# A nanobody against a Haemonchus placei Sushi domain-containing protein

A tyrosine sits midway along a strand of our target, a Sushi domain-containing protein from Haemonchus placei. It offers a binder both an aromatic ring for packing and a hydroxyl for hydrogen bonding.

Target sequence: MGKCSDGREEALPGVCMPLTPPTNGLITYIQAGRQENFEIGTTALLYCMASHAVTGQATVVCSKDGWQPSSGLGTCDPTERQN

Starting nanobody: QVQLQESGGGLVQAGGSLRLSCAASGGTSNIILMAWFRQAPGKAREFAAGIVVSNGRTDYEDSVKGRFTISRDNAKNTMYLQMNSLKPEDTAVYYCAANSNPYGGSVSDPNQYNYWGKGTQVTVSS

The two are predicted to dock like this:
């Protein structure tokens, strides 16, 4: 296993770690390759539940350096109907 | 390209039930989200219910929670909307929608959906 001794997380070649969905959100993956793992090129998509909107990034893509942008997916914040 | 065909609309008395169907055909393997939207006369099209194809997770607009149930049969590529306890306020054209493009966002945003059916009329009389 390729973990660093200093506690720094290291992505395994060709895969990215699963992301945790935010409250009132869900994450769907468009997978690259044939494996269930999240290979380079896999896109993670944040979908917010009804009455919520994405704040921040709605997509990230798996690269050799992990999910990009490295800030990760955003959050799902309540919206108000205005009229 | 994906084609969506709604069926099951009609006239029903308040308190009654209807079941809408949306059959998907064409390049359906790329579908990520499916949803029902509705549009009442003179109003904007609004989200009613949605389903995530990969895991079956559902979501509902507040005014239909507990009355409407969305489901999907993966083998038939068909989405359903069971509508119970119907009210005159539910009168609308109901549209089936699907998303196959990899853009995140709110499931209730109609701009998330790049395929639309022609709609089916639901009329609820008092």
């Amino acid at each position: 296993m390729g973990k660093c001794s200093d506690g720094r997380e290291e992505a395994l070649p060709g895969v990215c770690m699963p992301l945790t969905p935010p409250t009132n959100g869900l994450i769907t993956y468009i997978q690259a390759g044939r494996q269930e793992n999240f290979e380079i090129g896999t896109t993670a998509l944040l979908y917010c539940m009804a009455s919520h909107a994405v704040t921040g990034q709605a997509t990230v893509v798996c690269s050799k350096d992990g999910w990009q942008p490295s800030s990760g997916l955003g959050t799902c914040d309540p919206t108000e109907r205005q009229n | 390209q994906v084609q969506l065909q709604e069926s099951g609309g009609g006239l029903v008395q308040a308190g009654g039930s209807l079941r809408l169907s949306c059959a998907a055909s064409g390049g359906t393997s790329n579908i990520i989200l499916m949803a029902w939207f509705r549009q009442a006369p003179g109003k904007a099209r609004e989200f009613a219910a949605g389903i995530v194809v990969s895991n079956g997770r559902t979501d509902y607009e507040d005014s239909v929670k507990g009355r409407f149930t969305i489901s999907r049969d993966n083998a038939k590529n068909t989405m359903y909307l069971q509508m119970n306890s119907l009210k005159p306020e539910d009168t609308a054209v109901y549209y089936c929608a699907a998303n196959s493009n990899p853009y995140g966002g709110s499931v209730s945003d109609p701009n998330q959906y790049n395929y639309w059916g022609k709609g089916t009329q639901v009329t609820v009389s008092s």

All structures here are models, and all binding effects are predicted from them rather than measured. Numbering runs sequentially along each chain, without an antibody scheme.

That tyrosine is target Tyr47. The nanobody's first binding loop, CDR1, meets it with Ile32 and Leu33, while CDR2 covers target Leu26, Met49 and Ala50. CDR3 pairs its backbone with target Leu46 and Cys48. Each design mutates the best so far, called the incumbent.

## G105V and S106F

With G105V and S106F, the predicted association with the target seems to deteriorate. In the incumbent's CDR3, Gly105 makes backbone hydrogen bonds with target Leu46 and Cys48, and Ser106 bonds to the backbone of target His52. The mutant cannot be placed reliably. Bulkier side chains may disturb this close approach, and the starting design stays.

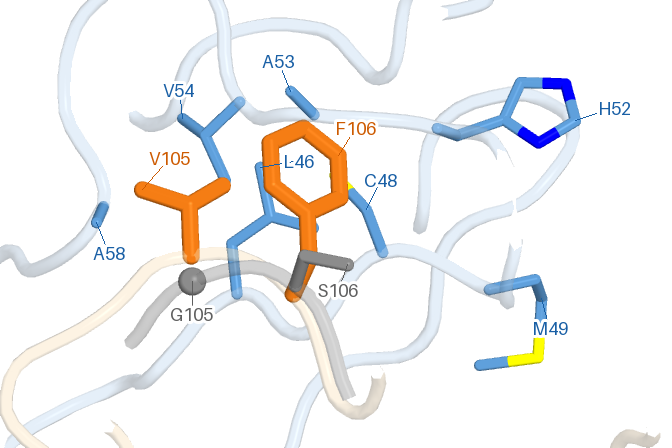
G105V and S106F overlaid on the incumbent's pose, with old side chains gray, new ones orange, and target residues including Leu46, Cys48 and His52 blue. In every panel, a dashed line is a polar contact in that particular model; the discussion ignores those that don't recur across predictions.

## S54R

The S54R variant is predicted to perform on par with the incumbent. Serine and arginine alike only graze target Thr28 from this CDR2 position, so the added length and charge find no clear partner. The mutation is not kept.

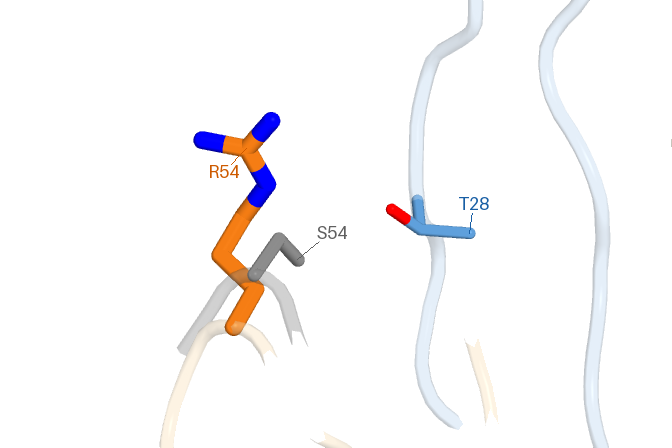
S54R beside target Thr28.

## D59N, S106L, S108V and Q112R

Here D59N, S106L, S108V and Q112R lower predicted binding. In the incumbent, Asp59 of CDR2 hydrogen-bonds to the backbone of target Ala50, Ser108 rests against that alanine, and Gln112 skims target Tyr47. No dependable pose emerges. Losing the Ser106 hydroxyl may contribute, but its effect is not isolated, and all four are dropped.

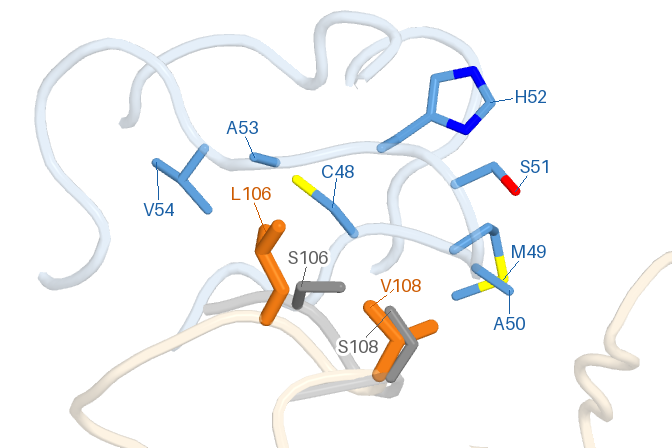
S106L and S108V overlaid on the incumbent's pose, near target Ala50 and His52.

## N101W, G104D, G105K and S106I

Combining N101W, G104D, G105K and S106I is a loss for predicted binding. Binder Asn101 and Gly104 touch the target only lightly, whereas Gly105 and Ser106 hydrogen-bond to its backbone. The mutant's placement is uncertain, perhaps because four larger side chains crowd the loop off the strand. The incumbent stands.

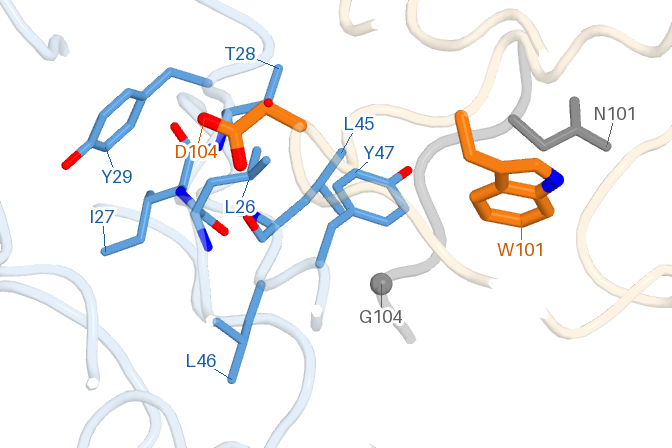
N101W and G104D overlaid on the incumbent's pose, near target Leu45, Leu46 and Tyr47.

## I32S, D59W, N101Y and S106N

The form carrying I32S, D59W, N101Y and S106N performs worse than the incumbent in prediction. Binder Ile32 lies against target Thr28, Ile30 and Tyr47, and serine offers less nonpolar surface. The hydrogen-bonding Asp59 and Ser106 also change. Without a trustworthy pose the cause stays open, and the set is discarded.

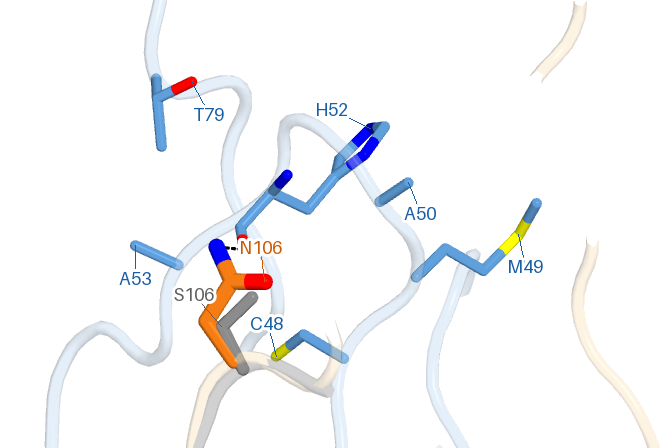
S106N near target Met49, Ala50 and His52.

## N99D

With N99D, the modelled association seems to improve. Asn99 in CDR3 hydrogen-bonds to target Tyr47, whereas the similarly sized but charged aspartate only brushes it. Binder Tyr103 also loses its backbone bond to that tyrosine, while Ser108 gains a bond to the backbone of target Ser51. This exchange does not obviously explain the improvement. N99D joins the incumbent.

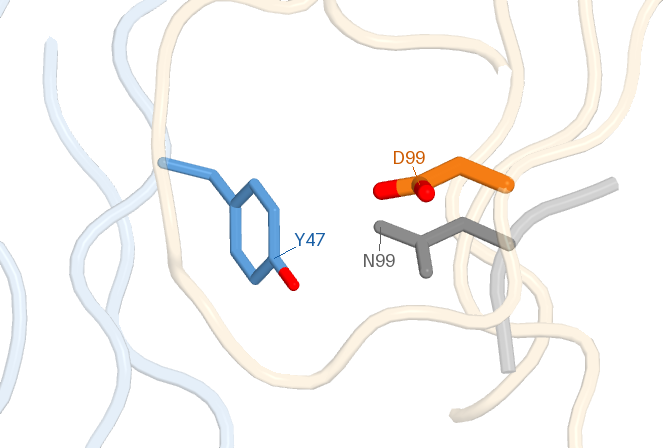
N99D beside target Tyr47.

## G104N

The G104N variant is predicted to perform far worse than the incumbent. Gly104 only skims target Leu45 to Tyr47, Ala58 and Thr59, yet replacing it leaves no reliable pose. Glycine fits tight spaces and adopts backbone angles that most residues disfavor, and either property could matter here. Gly104 stays.

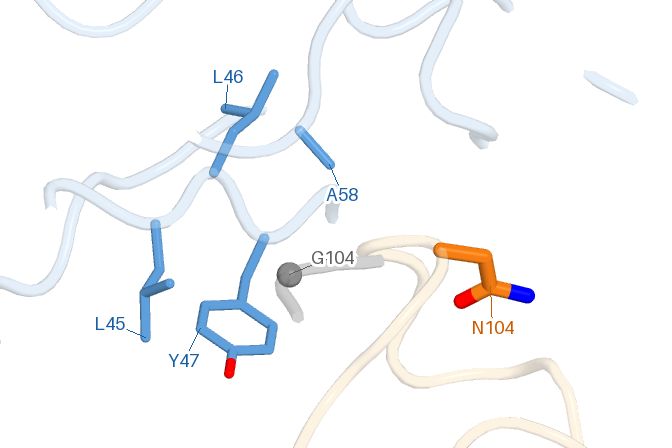
G104N overlaid on the incumbent's pose, near target Leu45, Tyr47 and Ala58.

## P102L, G104I, V107I and S108L

Here P102L, G104I, V107I and S108L sharply lower predicted binding. In the incumbent, Pro102 contacts target Ile30 and Leu45, Val107 contacts target Met49, and Ser108 bonds to target Ser51. The mutant has no settled placement and is dropped. Losing Gly104 could suffice, so we learn little about the other three.

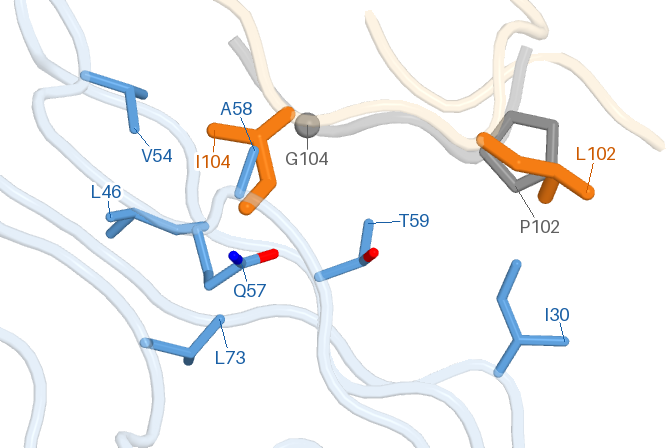
P102L and G104I overlaid on the incumbent's pose, near target Ile30, Leu46 and Ala58.

## L33P, P102G, G104R and G105Y

Combining L33P, P102G, G104R and G105Y is a large loss for predicted binding. It removes Leu33, which leans on target Tyr47, along with CDR3's rigid proline and both adjacent glycines. Both loops may change shape, though no credible pose shows how. None is kept.

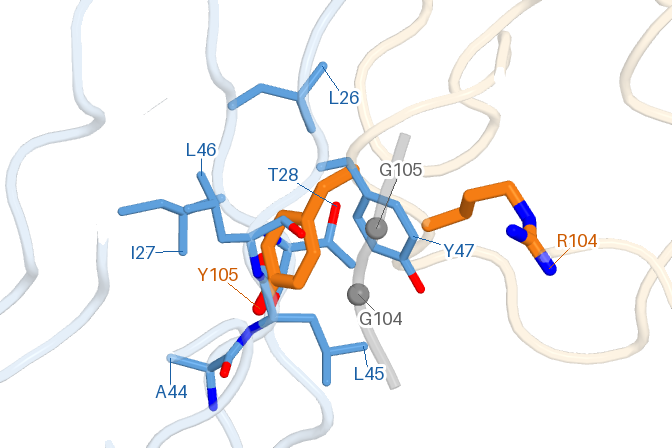
G104R and G105Y overlaid on the incumbent's pose, near target Leu45, Leu46 and Tyr47.

## G105N

The G105N form performs far worse than the incumbent in prediction. Gly105 bonds to target Leu46 and Cys48 through backbone atoms that asparagine also has, yet the mutant cannot be positioned with confidence. A side chain probably obstructs the geometry those bonds require. Gly105 stays.

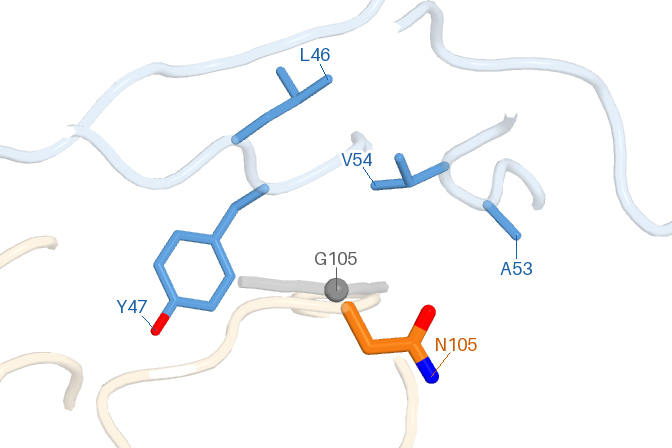
G105N near target Leu46, Tyr47, Ala53 and Val54.

## S54R and V107I

With S54R and V107I, the computed association seems to improve. Arg54 now hydrogen-bonds to the backbone of target Tyr29, where serine only grazed target Thr28. Ile107 preserves valine's backbone bond to target Cys48 and its contact with target Met49. S54R alone is neutral in the starting design, but neither mutation is isolated alongside Asp99, so credit is unresolved. Both are carried forward.

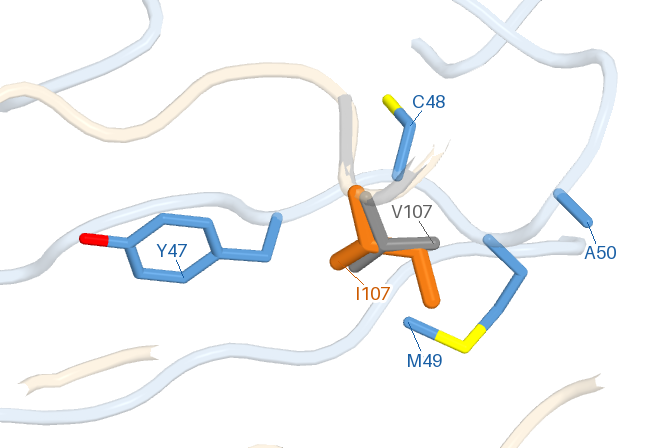
V107I beside target Cys48 and Met49.

## R54S, N101D, Y103L and G104N

The variant with R54S, N101D, Y103L and G104N is predicted to perform far worse than the incumbent. It removes the arginine that bonds to target Tyr29 and alters three lightly contacting CDR3 residues, leaving the pose unresolved. G104N, harmful alone, is the likeliest cause. The incumbent remains.

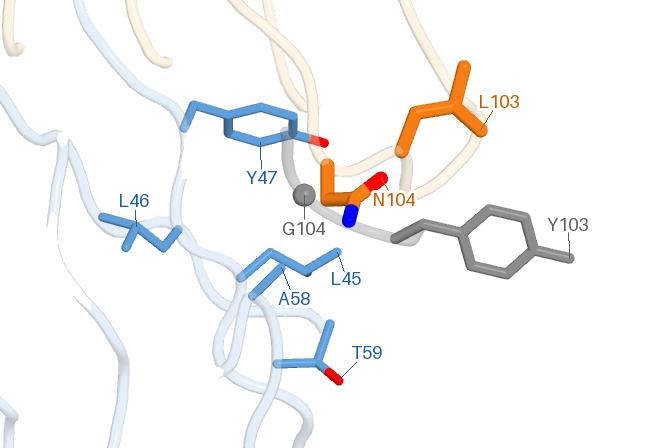
Y103L and G104N near target Leu45, Tyr47 and Thr59.

## I32V, N55E, G105N and S106G

Here I32V, N55E, G105N and S106G greatly lower predicted binding. Binder Ile32 contacts target Tyr47 and Asn55 hardly reaches target Leu26, while Gly105 and Ser106 hold the target's backbone. No reliable pose results, and the set is dropped. A glycine at 106 apparently cannot replace the one at 105 in this combination.

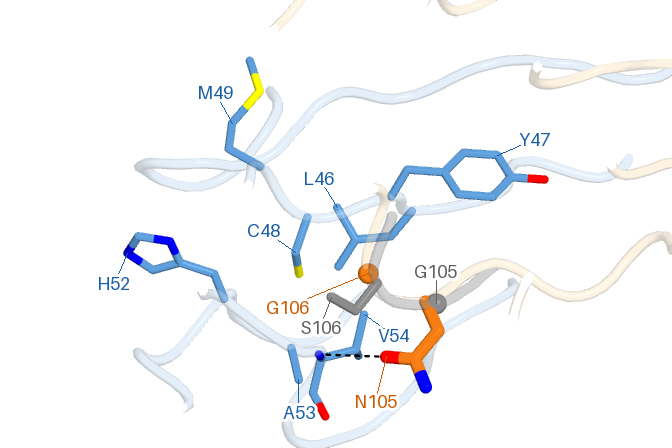
G105N and S106G near target Leu46, Cys48 and His52.

## R54W, D59I, D99L and Y103I

Combining R54W, D59I, D99L and Y103I is a large loss for computed binding. Hydrophobic residues replace three charged ones, including Arg54 and Asp59, which bond to the backbone of target Tyr29 and Ala50 respectively. Losing those polar groups may matter, but the pose is too uncertain to tell. The incumbent is unchanged.

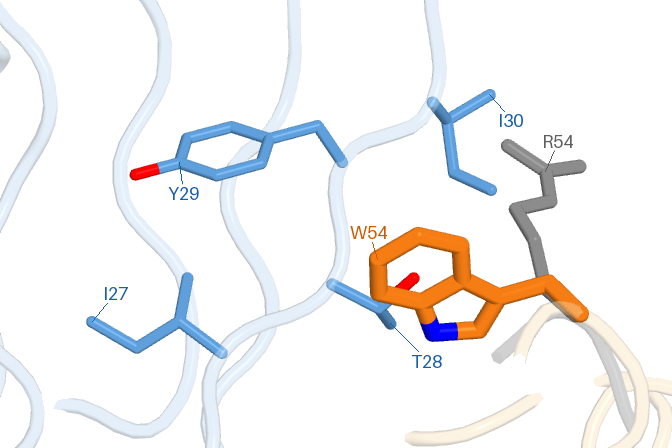
R54W overlaid on the incumbent's pose, near target Thr28, Tyr29 and Ile30.

## I32L, V52L, N101K and I107V

The form carrying I32L, V52L, N101K and I107V performs better than the incumbent in prediction. Position 32 shifts from target Tyr47 to target Ile30 and Leu45, although binder Pro102 loses its packing on the latter. The longer Leu52 keeps target Leu26 and also reaches target Tyr47, and binder Asn55 gains a hydrogen bond to the backbone of target Ile27.

Lys101 remains peripheral, and the restored Val107 keeps its bond to target Cys48 while adding packing there. A better hydrophobic fit is a plausible explanation, but no single mutation can be credited. All four are carried forward.

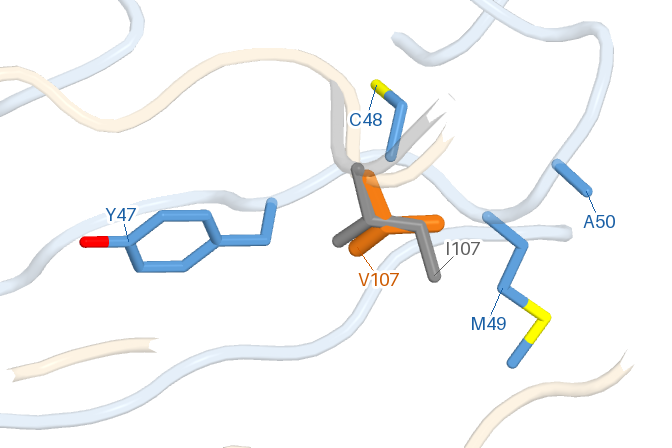
I107V beside target Tyr47, Cys48 and Met49.

## G104Y

With G104Y, the predicted association seems to deteriorate sharply. Tyrosine packs against target Leu45, Ala58 and Thr59, which glycine only skims, and binder Asp99, Ser106 and Gln112 gain contacts too. However, Gly105 loses its backbone bond to target Leu46. This suggests that extra packing cannot repay disturbed strand pairing. Gly104 stays.

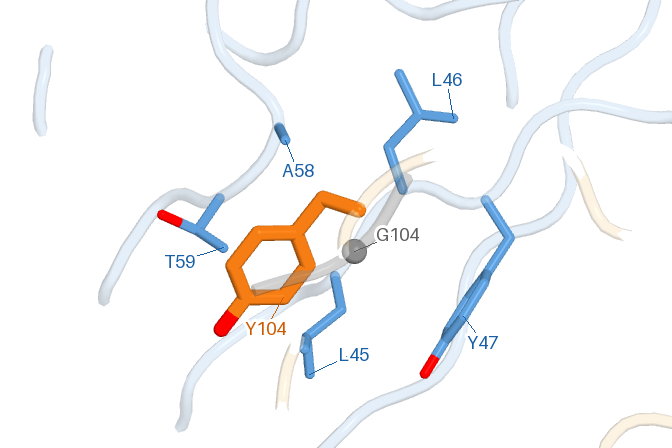
G104Y near target Leu45, Leu46, Ala58 and Thr59.

## R54L, K101D, Y103K and S108W

The variant with R54L, K101D, Y103K and S108W is predicted to perform far worse than the incumbent. Leu54 rests on target Ile30, which Arg54 by now only brushes. Asp101 has no steady contact, and Lys103 stays marginal. Trp108 adds contacts with target His52 and Thr79, trading serine's bond to the backbone of target Ser51 for one to His52. These contacts do not readily explain the loss, and the set is discarded.

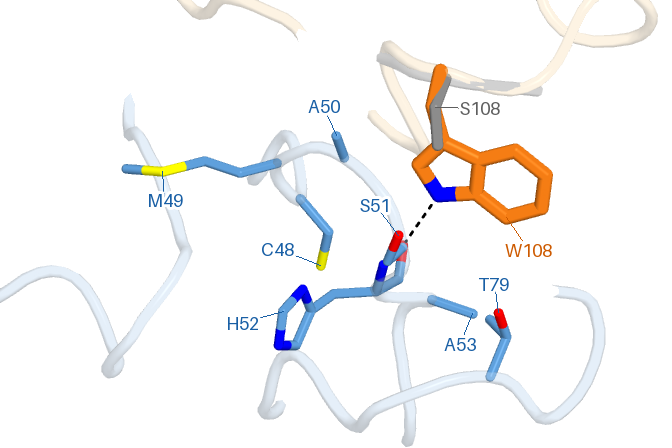
S108W near target Ala50, Ser51, His52 and Thr79.

## Y103T

Here Y103T keeps predicted binding steady. Both residues only graze target Leu45, Ala58 and Thr59, suggesting that the ring at this CDR3 position contributes little. The incumbent retains Tyr103.

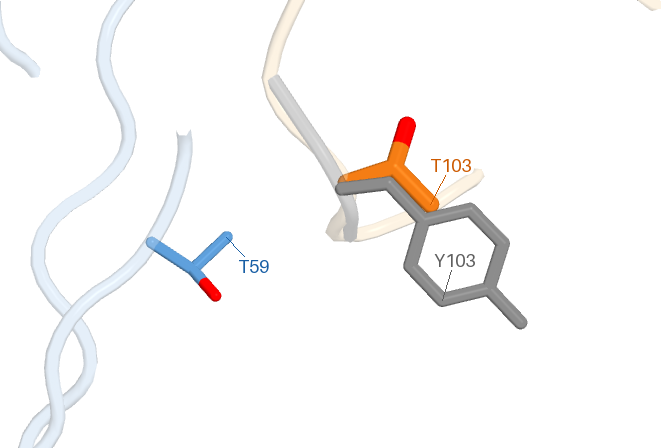
Y103T beside target Thr59.

## What this target wants from a binder

The best design carries I32L, V52L, S54R, N99D and N101K. It is predicted to bind far better than the start, and its interface is modelled with confidence.

Final nanobody: QVQLQESGGGLVQAGGSLRLSCAASGGTSNILLMAWFRQAPGKAREFAAGILVRNGRTDYEDSVKGRFTISRDNAKNTMYLQMNSLKPEDTAVYYCAADSKPYGGSVSDPNQYNYWGKGTQVTVSS

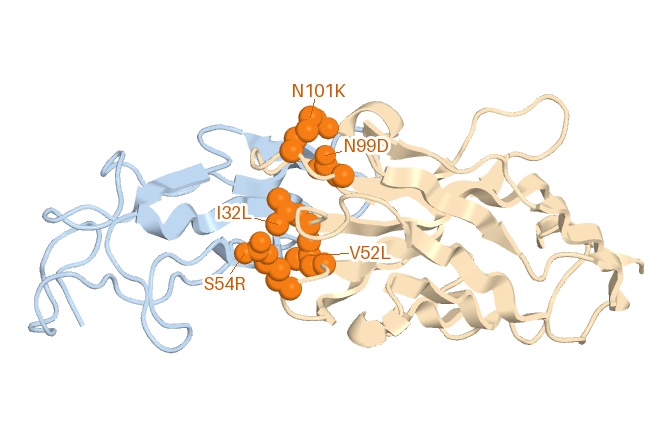
The final complex, with the target pale blue, the binder pale orange and side chains that differ from the start as orange spheres.

The predictions favor a CDR3 that pairs its backbone with target Leu46 and Cys48 through Gly105 and Val107. They favor glycine at both 104 and 105, with valine or isoleucine at 107 against target Met49. Small polar residues, Asp59, Ser106 and Ser108, bond to the target's backbone from Ala50 to His52, though none is tested alone. Aspartate is preferred to asparagine at 99.

Around this core, the favored design sets Leu32, Leu33 and Leu52 against the hydrophobic surface of target Leu26, Ile30, Leu45 and Tyr47, with framework Phe47 on target Ala50. Position 103 tolerates threonine. Above all, the predictions argue against side chains at 104 and 105: every design that adds one fares worse, even when it gains contacts.